A leucine faces outward from a strand of peptide deformylase, a bacterial enzyme that trims the formyl group from newly made proteins. What should a binder place against it, and what should surround that spot? Here are the two chains, numbered in sequence; the target's may be one domain of the protein.

Target: MYLIHRPSERYPQAPEMDPTLMINPSFEPLSETQEKDWEGCLSIPGIRAKVPRYTQIKVSYTDTLGKLVEQTLDGFVARVFQHEYDHLDGLVYLDRVENNRDIISEQEFAKE

Starting binder, our first template: DDDDDEILLAILLFLKDLPPDDKKKVIKLFKELLKFAKKNPGDDKYYIQLIASNGTIVAGAYDKNKNEFDFSEYQ

A model of the two together, with the target as the first chain:
Amino acid sequence: MYLIHRPSERYPQAPEMDPTLMINPSFEPLSETQEKDWEGCLSIPGIRAKVPRYTQIKVSYTDTLGKLVEQTLDGFVARVFQHEYDHLDGLVYLDRVENNRDIISEQEFAKE
Amino acid sequence: DDDDDEILLAILLFLKDLPPDDKKKVIKLFKELLKFAKKNPGDDKYYIQLIASNGTIVAGAYDKNKNEFDFSEYQ
């Protein structure tokens, strides 16, 4: 159940945090620090892979009022942003895997 | 307003886990996106990412000419 593994299970609930819609976003890393963690994609079923991503990024975007905005993202949110941003360049998470040994089946991943 | 019914249905399917207050705010944000896109005659396609209050990200592209939104979702 790919949708059951949504990020909300990994982050504390913050009932007063406002949602943000970013139009044509871009980013730059704020540090060279990268971490590998497991990613998957609904369009590539049955596979998971460890992917290195920047841990801190500065995102630039247009808001729904047409204003240019900058915002810092880190942790899991920054990882997902970078994952989705790659799709704009025609890349999927498997394109960033450093070693074939970092790719496993969903069945193997589920063994914990 | 009528043009966003299909997009709103797709958003509800992907965002079923959001707090109720987020769902209202997210619907409003997507309606505002459609207004923004209509005001901007030079662009045909908009790339978006939504960050919900619980850290959930929904990403996609809005094609203004087709009035369609294609979702992608982190697994």
């Amino acid at each position: 159940m790919y949708l059951i593994h949504r990020p909300s299970e990994r982050y504390p609930q913050a009932p007063e945090m406002d949602p943000t819609l970013m139009i044509n976003p871009s980013f730059e890393p704020l540090s060279e620090t990268q971490e590998k963690d497991w990613e998957g994609c609904l369009s590539i079923p049955g596979i998971r892979a460890k992917v290195p991503r920047y841990t801190q990024i500065k995102v630039s975007y247009t808001d729904t009022l047409g204003k240019l905005v900058e915002q810092t993202l880190d942790g899991f949110v920054a990882r997902v942003f970078q994952h989705e941003y790659d799709h704009l360049d025609g890349l999927v998470y498997l394109d960033r895997v450093e070693n074939n040994r970092d790719i496993i089946s969903e069945q193997e991943f589920a063994k914990e | 307003d009528d043009d966003d019914d299909e997009i709103l249905l797709a958003i509800l399917l992907f965002l079923k886990d959001l707090p109720p207050d987020d769902k209202k705010k997210v619907i409003k944000l997507f309606k505002e996106l459609l207004k923004f896109a209509k005001k901007n005659p030079g662009d045909d396609k908009y790339y978006i990412q939504l960050i919900a209050s619980n850290g959930t990200i929904v990403a996609g592209a809005y094609d203004k000419n087709k009035n369609e939104f294609d979702f992608s979702e982190y697994q």

The leucine is the target's L21. In the starting model, the binder's helix 2 lays L29, F30 and L33 over it, while strand 1 brings I48 and L50 and pairs with the target's strand, backbone to backbone. Nearby, the binder's K25 forms a salt bridge with the target's D18. Each structure is a computed model, and each effect on binding is a model's estimate that no experiment has confirmed.

Q: Take I48V+N54H. In strand 1, I48 rests on the target's L21; in the loop after it, N54 has no lasting contact with the target. Hypothetically, would this pair make the binder worse at binding the target, or better?

A: Worse, the model predicts, so the template stays. V48 still rests on L21, and H54 comes only loosely near P7 and S8. Further off, the binder's E73 loses the target's L3 and L42, which may matter more than either new side chain.

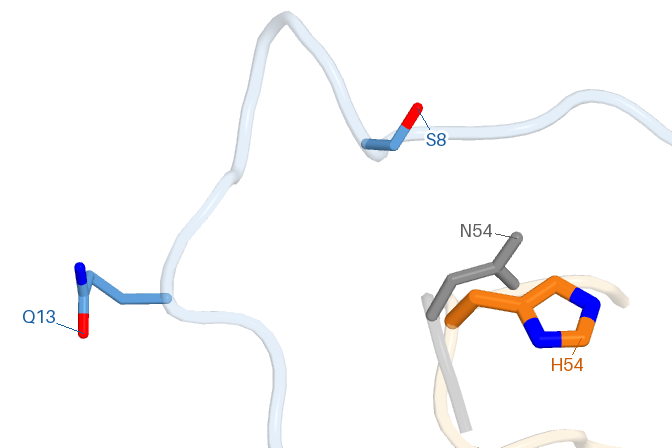
Close-up of N54H, with the old side chain in gray, the new one in orange and the target's S8 and Q13 in blue. Each close-up shows one of several predicted models, with close polar atoms joined by dashes; the text follows the consensus of the predictions, so the two can differ.

Q: Next, F36T+Q75N. F36, in helix 2, sits against the target's I23, T62 and G66. Q75, at the chain's end, pairs with G40 through its backbone, hydrogen-bonds to R48 the same way, and bonds through its side chain to the backbone of C41. Kindly say what you would expect this to do to the predicted strength of binding, if anything.

A: Probably nothing; the prediction is about level, and the template stays. The binder shifts. T36 now hydrogen-bonds to the backbone of the target's T64, while N75 makes only loose contacts. Bonds lost in one place seem to be offset by others, including one from the backbone of Y74 to H87.

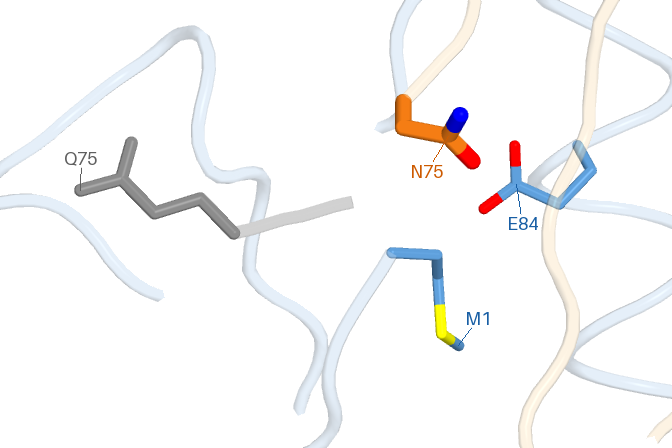
Close-up of Q75N, the old binder laid onto the new pose, with the target's M1 and E84 drawn.

Q: Now A52V+E73F. A52, in strand 1, only grazes the target's M17 and P19. E73, in the end loop, lies against L3 and L42. State whether the pair is favourable or unfavourable for binding.

A: Unfavourable, by prediction, and the template stays. V52 grazes the same two residues, while F73 leaves L3 and L42 for M1. The backbone pairing of Q75 with G40 also disappears, a plausible part of the cost.

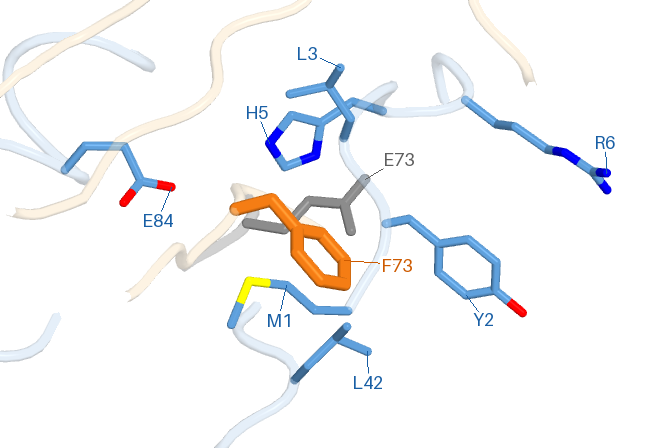
Close-up of E73F, with the target's M1, Y2, L3, H5, R6, L42 and E84 drawn.

Q: Consider Q49V+Y74D. Q49, in strand 1, pairs with the target's M22 by backbone, touches F81 and hydrogen-bonds to its backbone. Y74, in the end loop, touches E39, F76, V80 and H83, with hydrogen bonds to W38 and E84. Would this be a step backward for this binder?

A: No, a step forward, the model predicts, and this design becomes the template. V49 keeps the backbone pairing and now lies against M22, P25 and F81, a largely nonpolar patch that plausibly suits valine. D74 touches only L42. The two mutations arrive together, so neither can claim the gain.

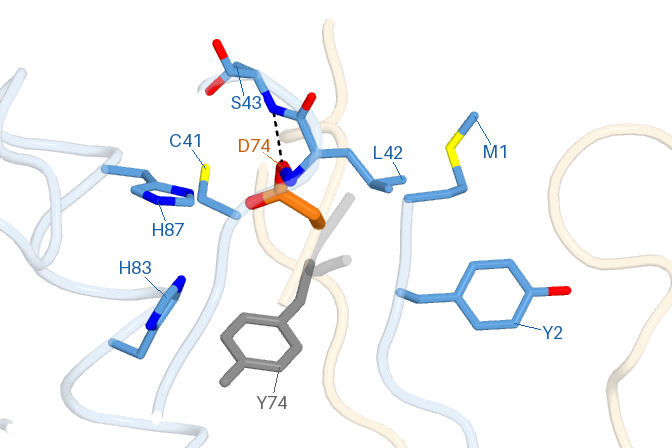
Close-up of Y74D, the old binder laid onto the new pose, with the target's M1, Y2, C41, L42, S43, H83 and H87 drawn.

Q: On the new template, try S72T+Q75Y, both in the end loop. S72 hydrogen-bonds to the target's E84 and touches H87; Q75 now merely skirts M1 and Y2. Is this variant a stronger or weaker binder than the template?

A: Neither; it is predicted to be about on par, and the template stays. T72 keeps both contacts, as its shared hydroxyl would allow. Y75 reaches I4, with no visible benefit.

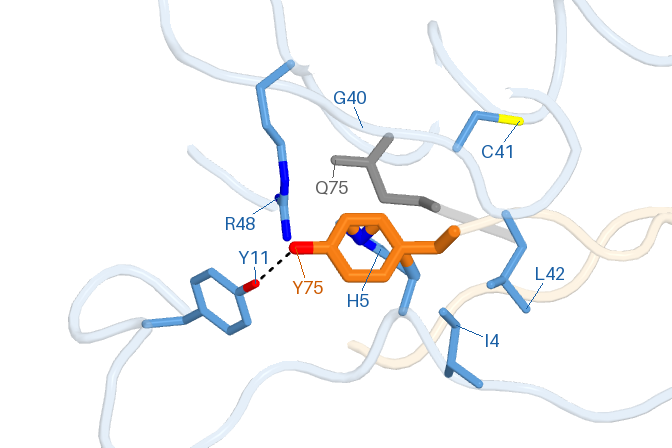
Close-up of Q75Y, with the target's I4, H5, Y11, G40, C41, L42 and R48 drawn.

Q: Then L29F+V49H. L29, in helix 2, covers the target's P19, T20 and L21. V49 nestles among M22, P25 and F81. Does the pair reduce binding to the target?

A: Yes, it is predicted to reduce it, and the template stays. F29 keeps its three neighbours, and H49 even adds E84 and Y85. But the salt bridge between the binder's K25 and the target's D18 is gone, as are V26's contact with P19 and F30's with L21. Those losses may outweigh the additions.

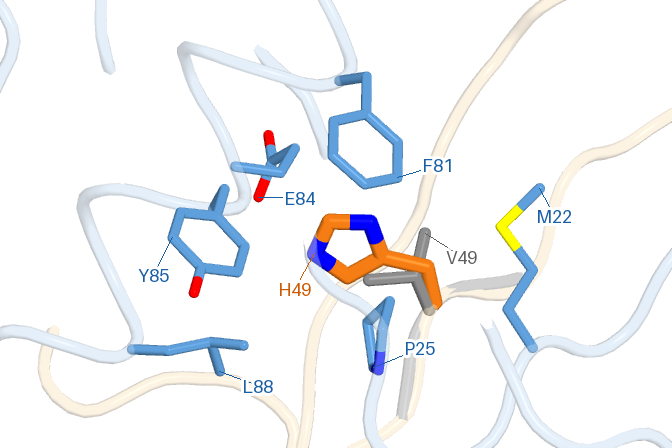
Close-up of V49H, with the target's M22, P25, F81, E84, Y85 and L88 drawn.

Q: What of L50S+I57Y? L50, in strand 1, presses on the target's L21. I57, in strand 2, meets V77, V80, F81 and E84. Hypothetically, would this make binding worse or better?

A: Much worse, by prediction, and the template stays. The model no longer settles on one way of binding, so new contacts can't be read. Serine is small and polar where leucine met leucine, and tyrosine is far bulkier than isoleucine; either could contribute.

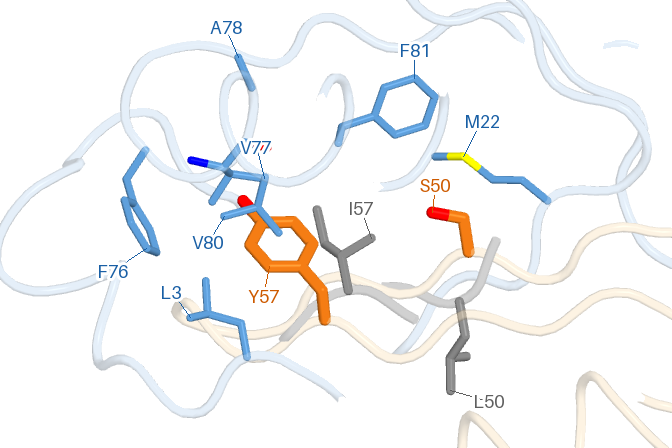
Close-up of I57Y and L50S, laid onto the earlier design's pose, with the target's L3, M22, F76, V77, A78, V80 and F81 drawn.

Q: Look at I48V+D74E. In this template I48 only brushes the target's L21 and M22, and D74 touches L42. Kindly say what you expect for the predicted strength of binding.

A: Probably no change; the prediction is about level, and the template stays. V48 brushes the same residues, and E74 reaches nothing on the target. Little was resting on either side chain, it seems.

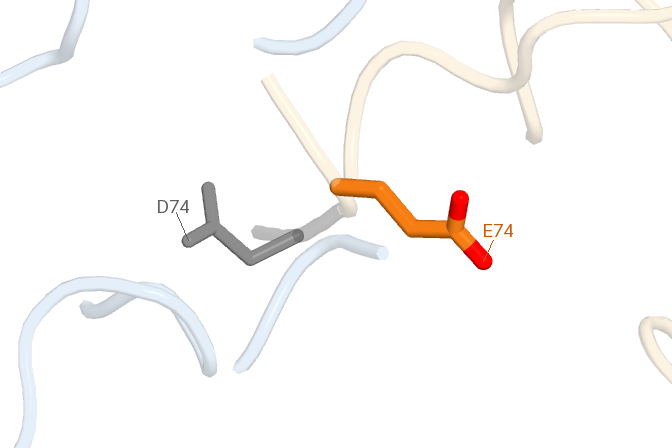
Close-up of D74E, the old binder laid onto the new pose, with no target residue close enough to be drawn.

Q: Now L33V+N54Y. L33, in helix 2, lies on the target's L21 and I23; N54, in its loop, still has no lasting partner. Favourable or unfavourable for binding?

A: Unfavourable, the model predicts, and the template stays. V33 holds both neighbours, and Y54 gains a backbone pairing with P15 and a hydrogen bond to E16. L29 does lose T20, but the contacts don't really explain the drop.

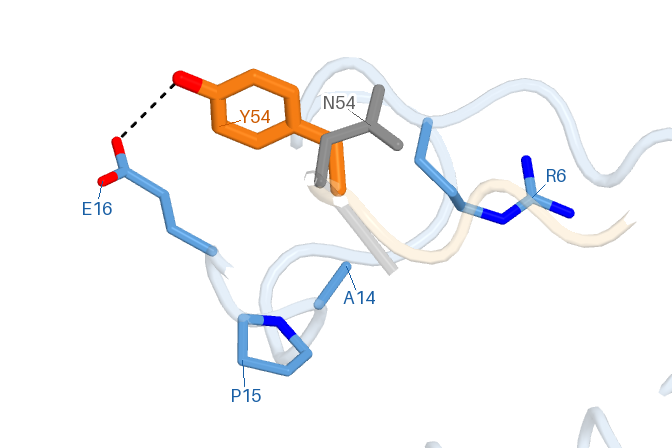
Close-up of N54Y, with the target's R6, A14, P15 and E16 drawn.

Q: Take F14W+V49M. F14, in helix 1, has no lasting contact with the target; V49 sits on M22, P25 and F81. Would this be a step backward?

A: No, more like standing still, by prediction, and the template stays. W14 still touches nothing. M49 keeps P25 and F81 and stretches to E84, Y85 and L88. One nonpolar side chain replaces another, which fits the level result.

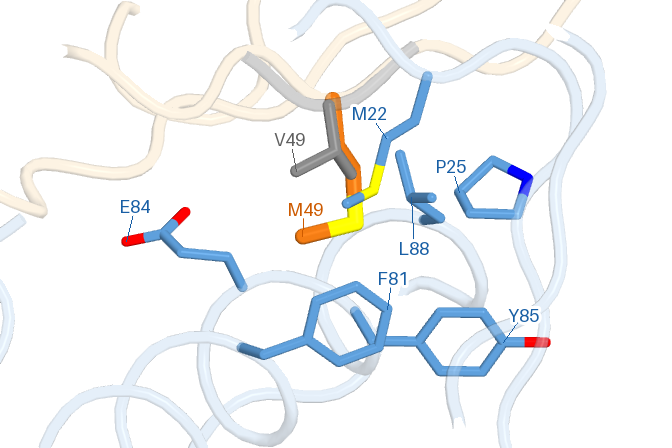
Close-up of V49M, with the target's M22, P25, F81, E84, Y85 and L88 drawn.

Q: And E32K+V49Q? E32, in helix 2, hydrogen-bonds to the target's T64 and lies against it; V49 has its usual three neighbours. Is this variant a stronger or weaker binder than the template?

A: Weaker, the model predicts, and the template stays. K32 still touches T64 but loses the hydrogen bond. Q49 keeps only F81 beside its side chain. Polar glutamine may suit this patch less well than valine, though the lost bond could also count.

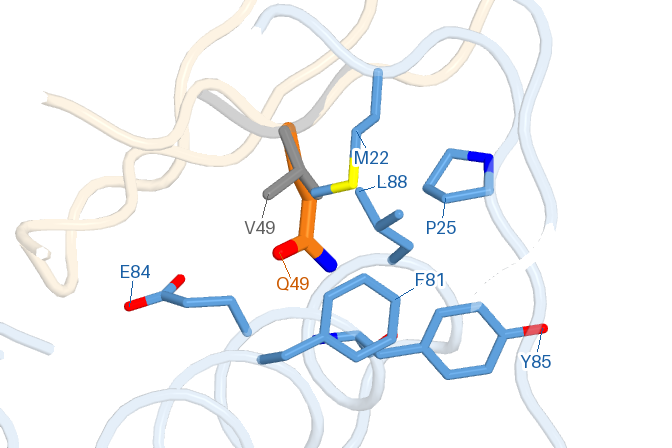
Close-up of V49Q, with the target's M22, P25, F81, E84, Y85 and L88 drawn.

Q: Then F36L+V49R. F36 covers the target's I23, T62 and G66, and V49 is placed as before. Does this reduce binding?

A: Yes, by a large margin in the prediction, and the template stays. L36 touches T64 and G66 but not I23. R49 hydrogen-bonds to the backbone of E84, yet its side chain no longer covers M22 or F81. A charge in a nonpolar patch is a likely cost, with the smaller L36 perhaps adding to it.

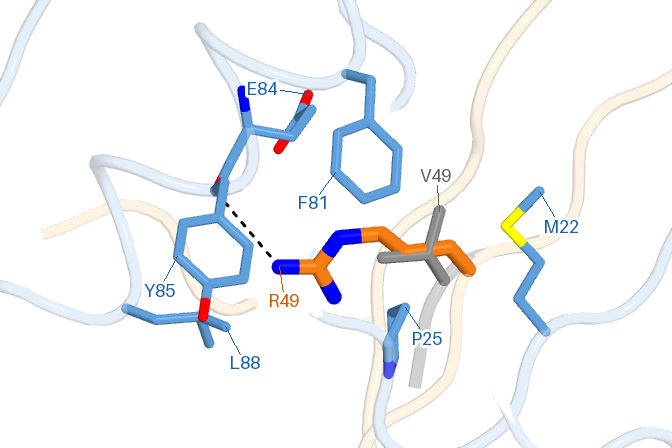
Close-up of V49R, with the target's M22, P25, F81, E84, Y85 and L88 drawn.

Q: Consider Y46K+D74L. Y46, in strand 1, lies on the target's I23; D74 touches L42. Hypothetically, better or worse?

A: Much worse, the model predicts, and the template stays. The binder shifts: K46 pairs with N24 and reaches L88, while L74 keeps L42. Contacts with P19 from D22 and V26 vanish, as does the salt bridge from K25 to D18. Trading an aromatic ring for a charge beside I23 may be what unsettles it.

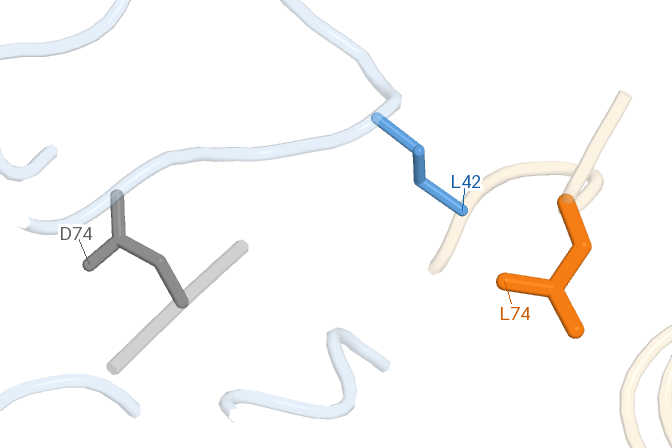
Close-up of D74L, the old binder laid onto the new pose, with the target's L42 drawn.

Q: Now I51L+D74S. I51, in strand 1, pairs with the target's T20 by backbone and rests on M22; D74 touches L42. Kindly say what you expect for the predicted strength of binding.

A: Probably no change; it is predicted about level, and the template stays. L51 keeps the pairing and moves from M22 to M17, one nonpolar neighbour for another. S74 touches nothing.

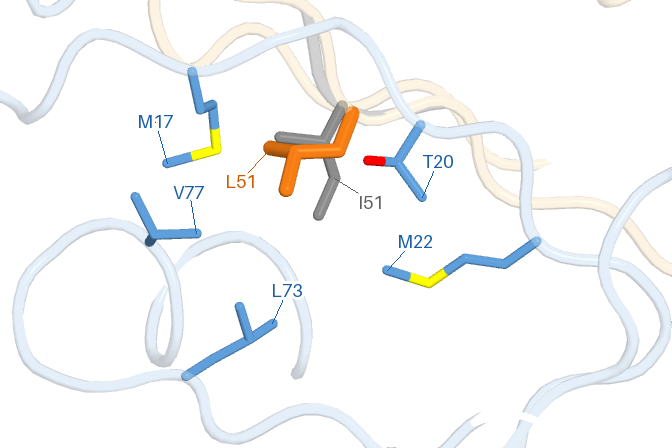
Close-up of I51L, with the target's M17, T20, M22, L73 and V77 drawn.

Q: Try D17W+I57V. D17, in a loop, is clear of the target; I57, in strand 2, meets V77, V80, F81 and E84. Favourable or unfavourable?

A: Favourable, by prediction, and this design becomes the template. V57 keeps V80, F81 and E84 but drops V77, and W17 touches nothing. The contacts don't explain the gain, and the pair leaves its source open.

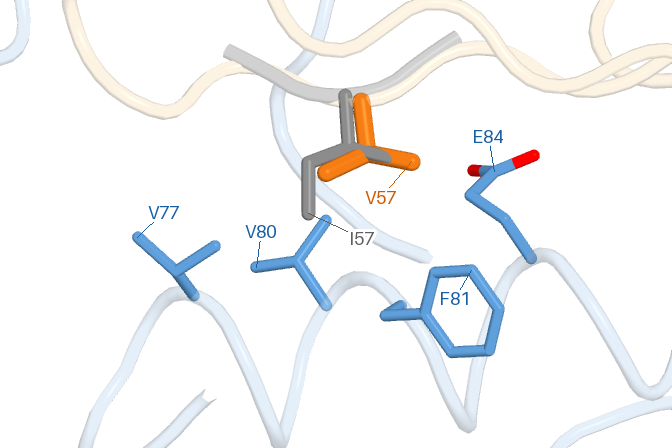
Close-up of I57V, with the target's V77, V80, F81 and E84 drawn.

Q: On this newest template, L29V+S53I. L29 covers the target's P19, T20 and L21; S53, in a loop, skims E16, M17 and P19. A step backward?

A: Yes, a large one in the prediction, and the template stays. The binder takes a different pose, in which V29 touches only P19. Valine is shorter than leucine, which may be why T20 and L21 are lost.

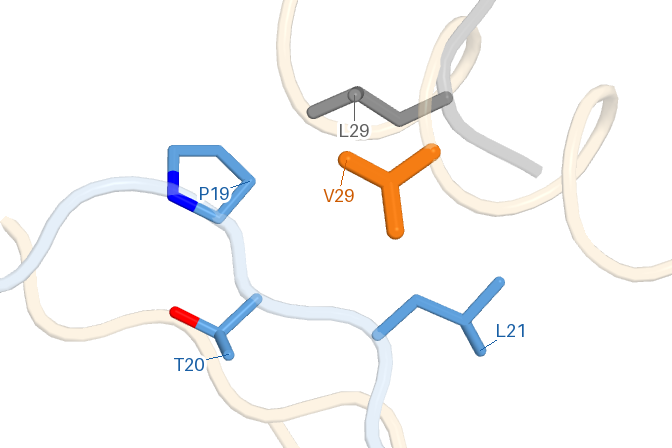
Close-up of L29V, the old binder laid onto the new pose, with the target's P19, T20 and L21 drawn.

Q: What about S53N+Q75Y? S53 skims the same three residues, and Q75 passes near S43. Is this a stronger or weaker binder than the template?

A: Weaker, the model predicts, and the template stays. N53 gains E16 and a hydrogen bond to the backbone of M17, while Y75 comes loosely near E84. Elsewhere V57 loses F81, perhaps a costlier change.

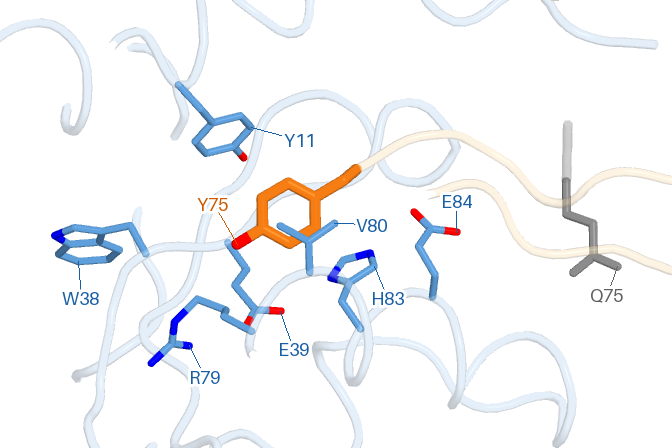
Close-up of Q75Y, the old binder laid onto the new pose, with the target's Y11, W38, E39, R79, V80, H83 and E84 drawn.

Q: Last, Y47T+E73D. Y47, in strand 1, bonds to the target's N24 through its backbone and touches L88. E73 touches Y2, with its negative charge close to that of E84. Does the pair reduce binding?

A: No, binding is predicted to hold, and the template stays. T47 keeps the backbone bonds, which don't depend on its side chain, and touches P25 and L88. D73 only nears S43.

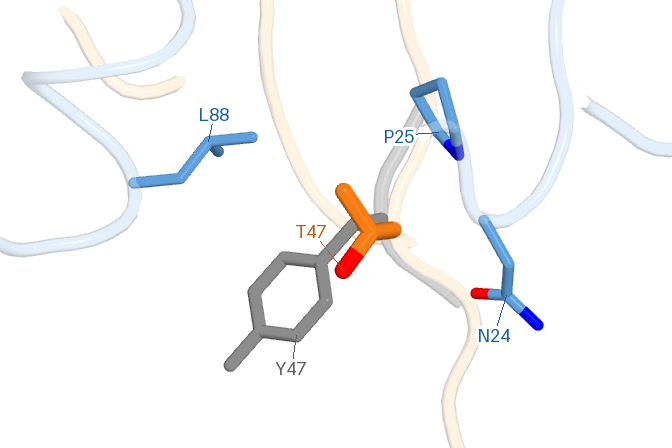
Close-up of Y47T, with the target's N24, P25 and L88 drawn.

So the best design carries Q49V, Y74D, D17W and I57V, and is predicted to bind better than the starting one.

Final binder: DDDDDEILLAILLFLKWLPPDDKKKVIKLFKELLKFAKKNPGDDKYYIVLIASNGTVVAGAYDKNKNEFDFSEDQ

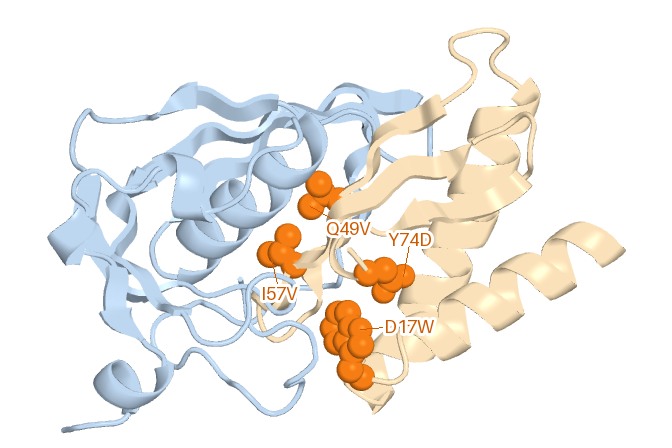
The whole final complex, with the target in pale blue, the binder in pale orange and the side chains that differ from the start as orange spheres.

What does this target want, then? The predictions favor a nonpolar face over L21 and I23. Leucine is the safest choice at 29, 33 and 50, and tyrosine at 46, since every replacement tried there belongs to a losing pair. At 49, beside M22, P25 and F81, valine or methionine looks suitable; histidine, glutamine and arginine all appear in weaker designs, though never alone. At 57, valine belongs to a winning pair and tyrosine to a failing one, so a compact nonpolar side chain seems wise.

Around that core, keep K25 facing D18 and E32 facing T64. Let the backbone of strand 1 pair with the target's strand; given that, threonine at 47 and leucine at 51 appear tolerated. Position 36 is less clear: threonine holds level in one pair, while leucine sits in a much weaker one.

Be wary of 53 and 54, where new contacts never come with a predicted gain. The end loop looks more forgiving, especially at 72 and 74, so effort is better spent on the core. And because the mutations came in pairs, test each one singly before trusting it.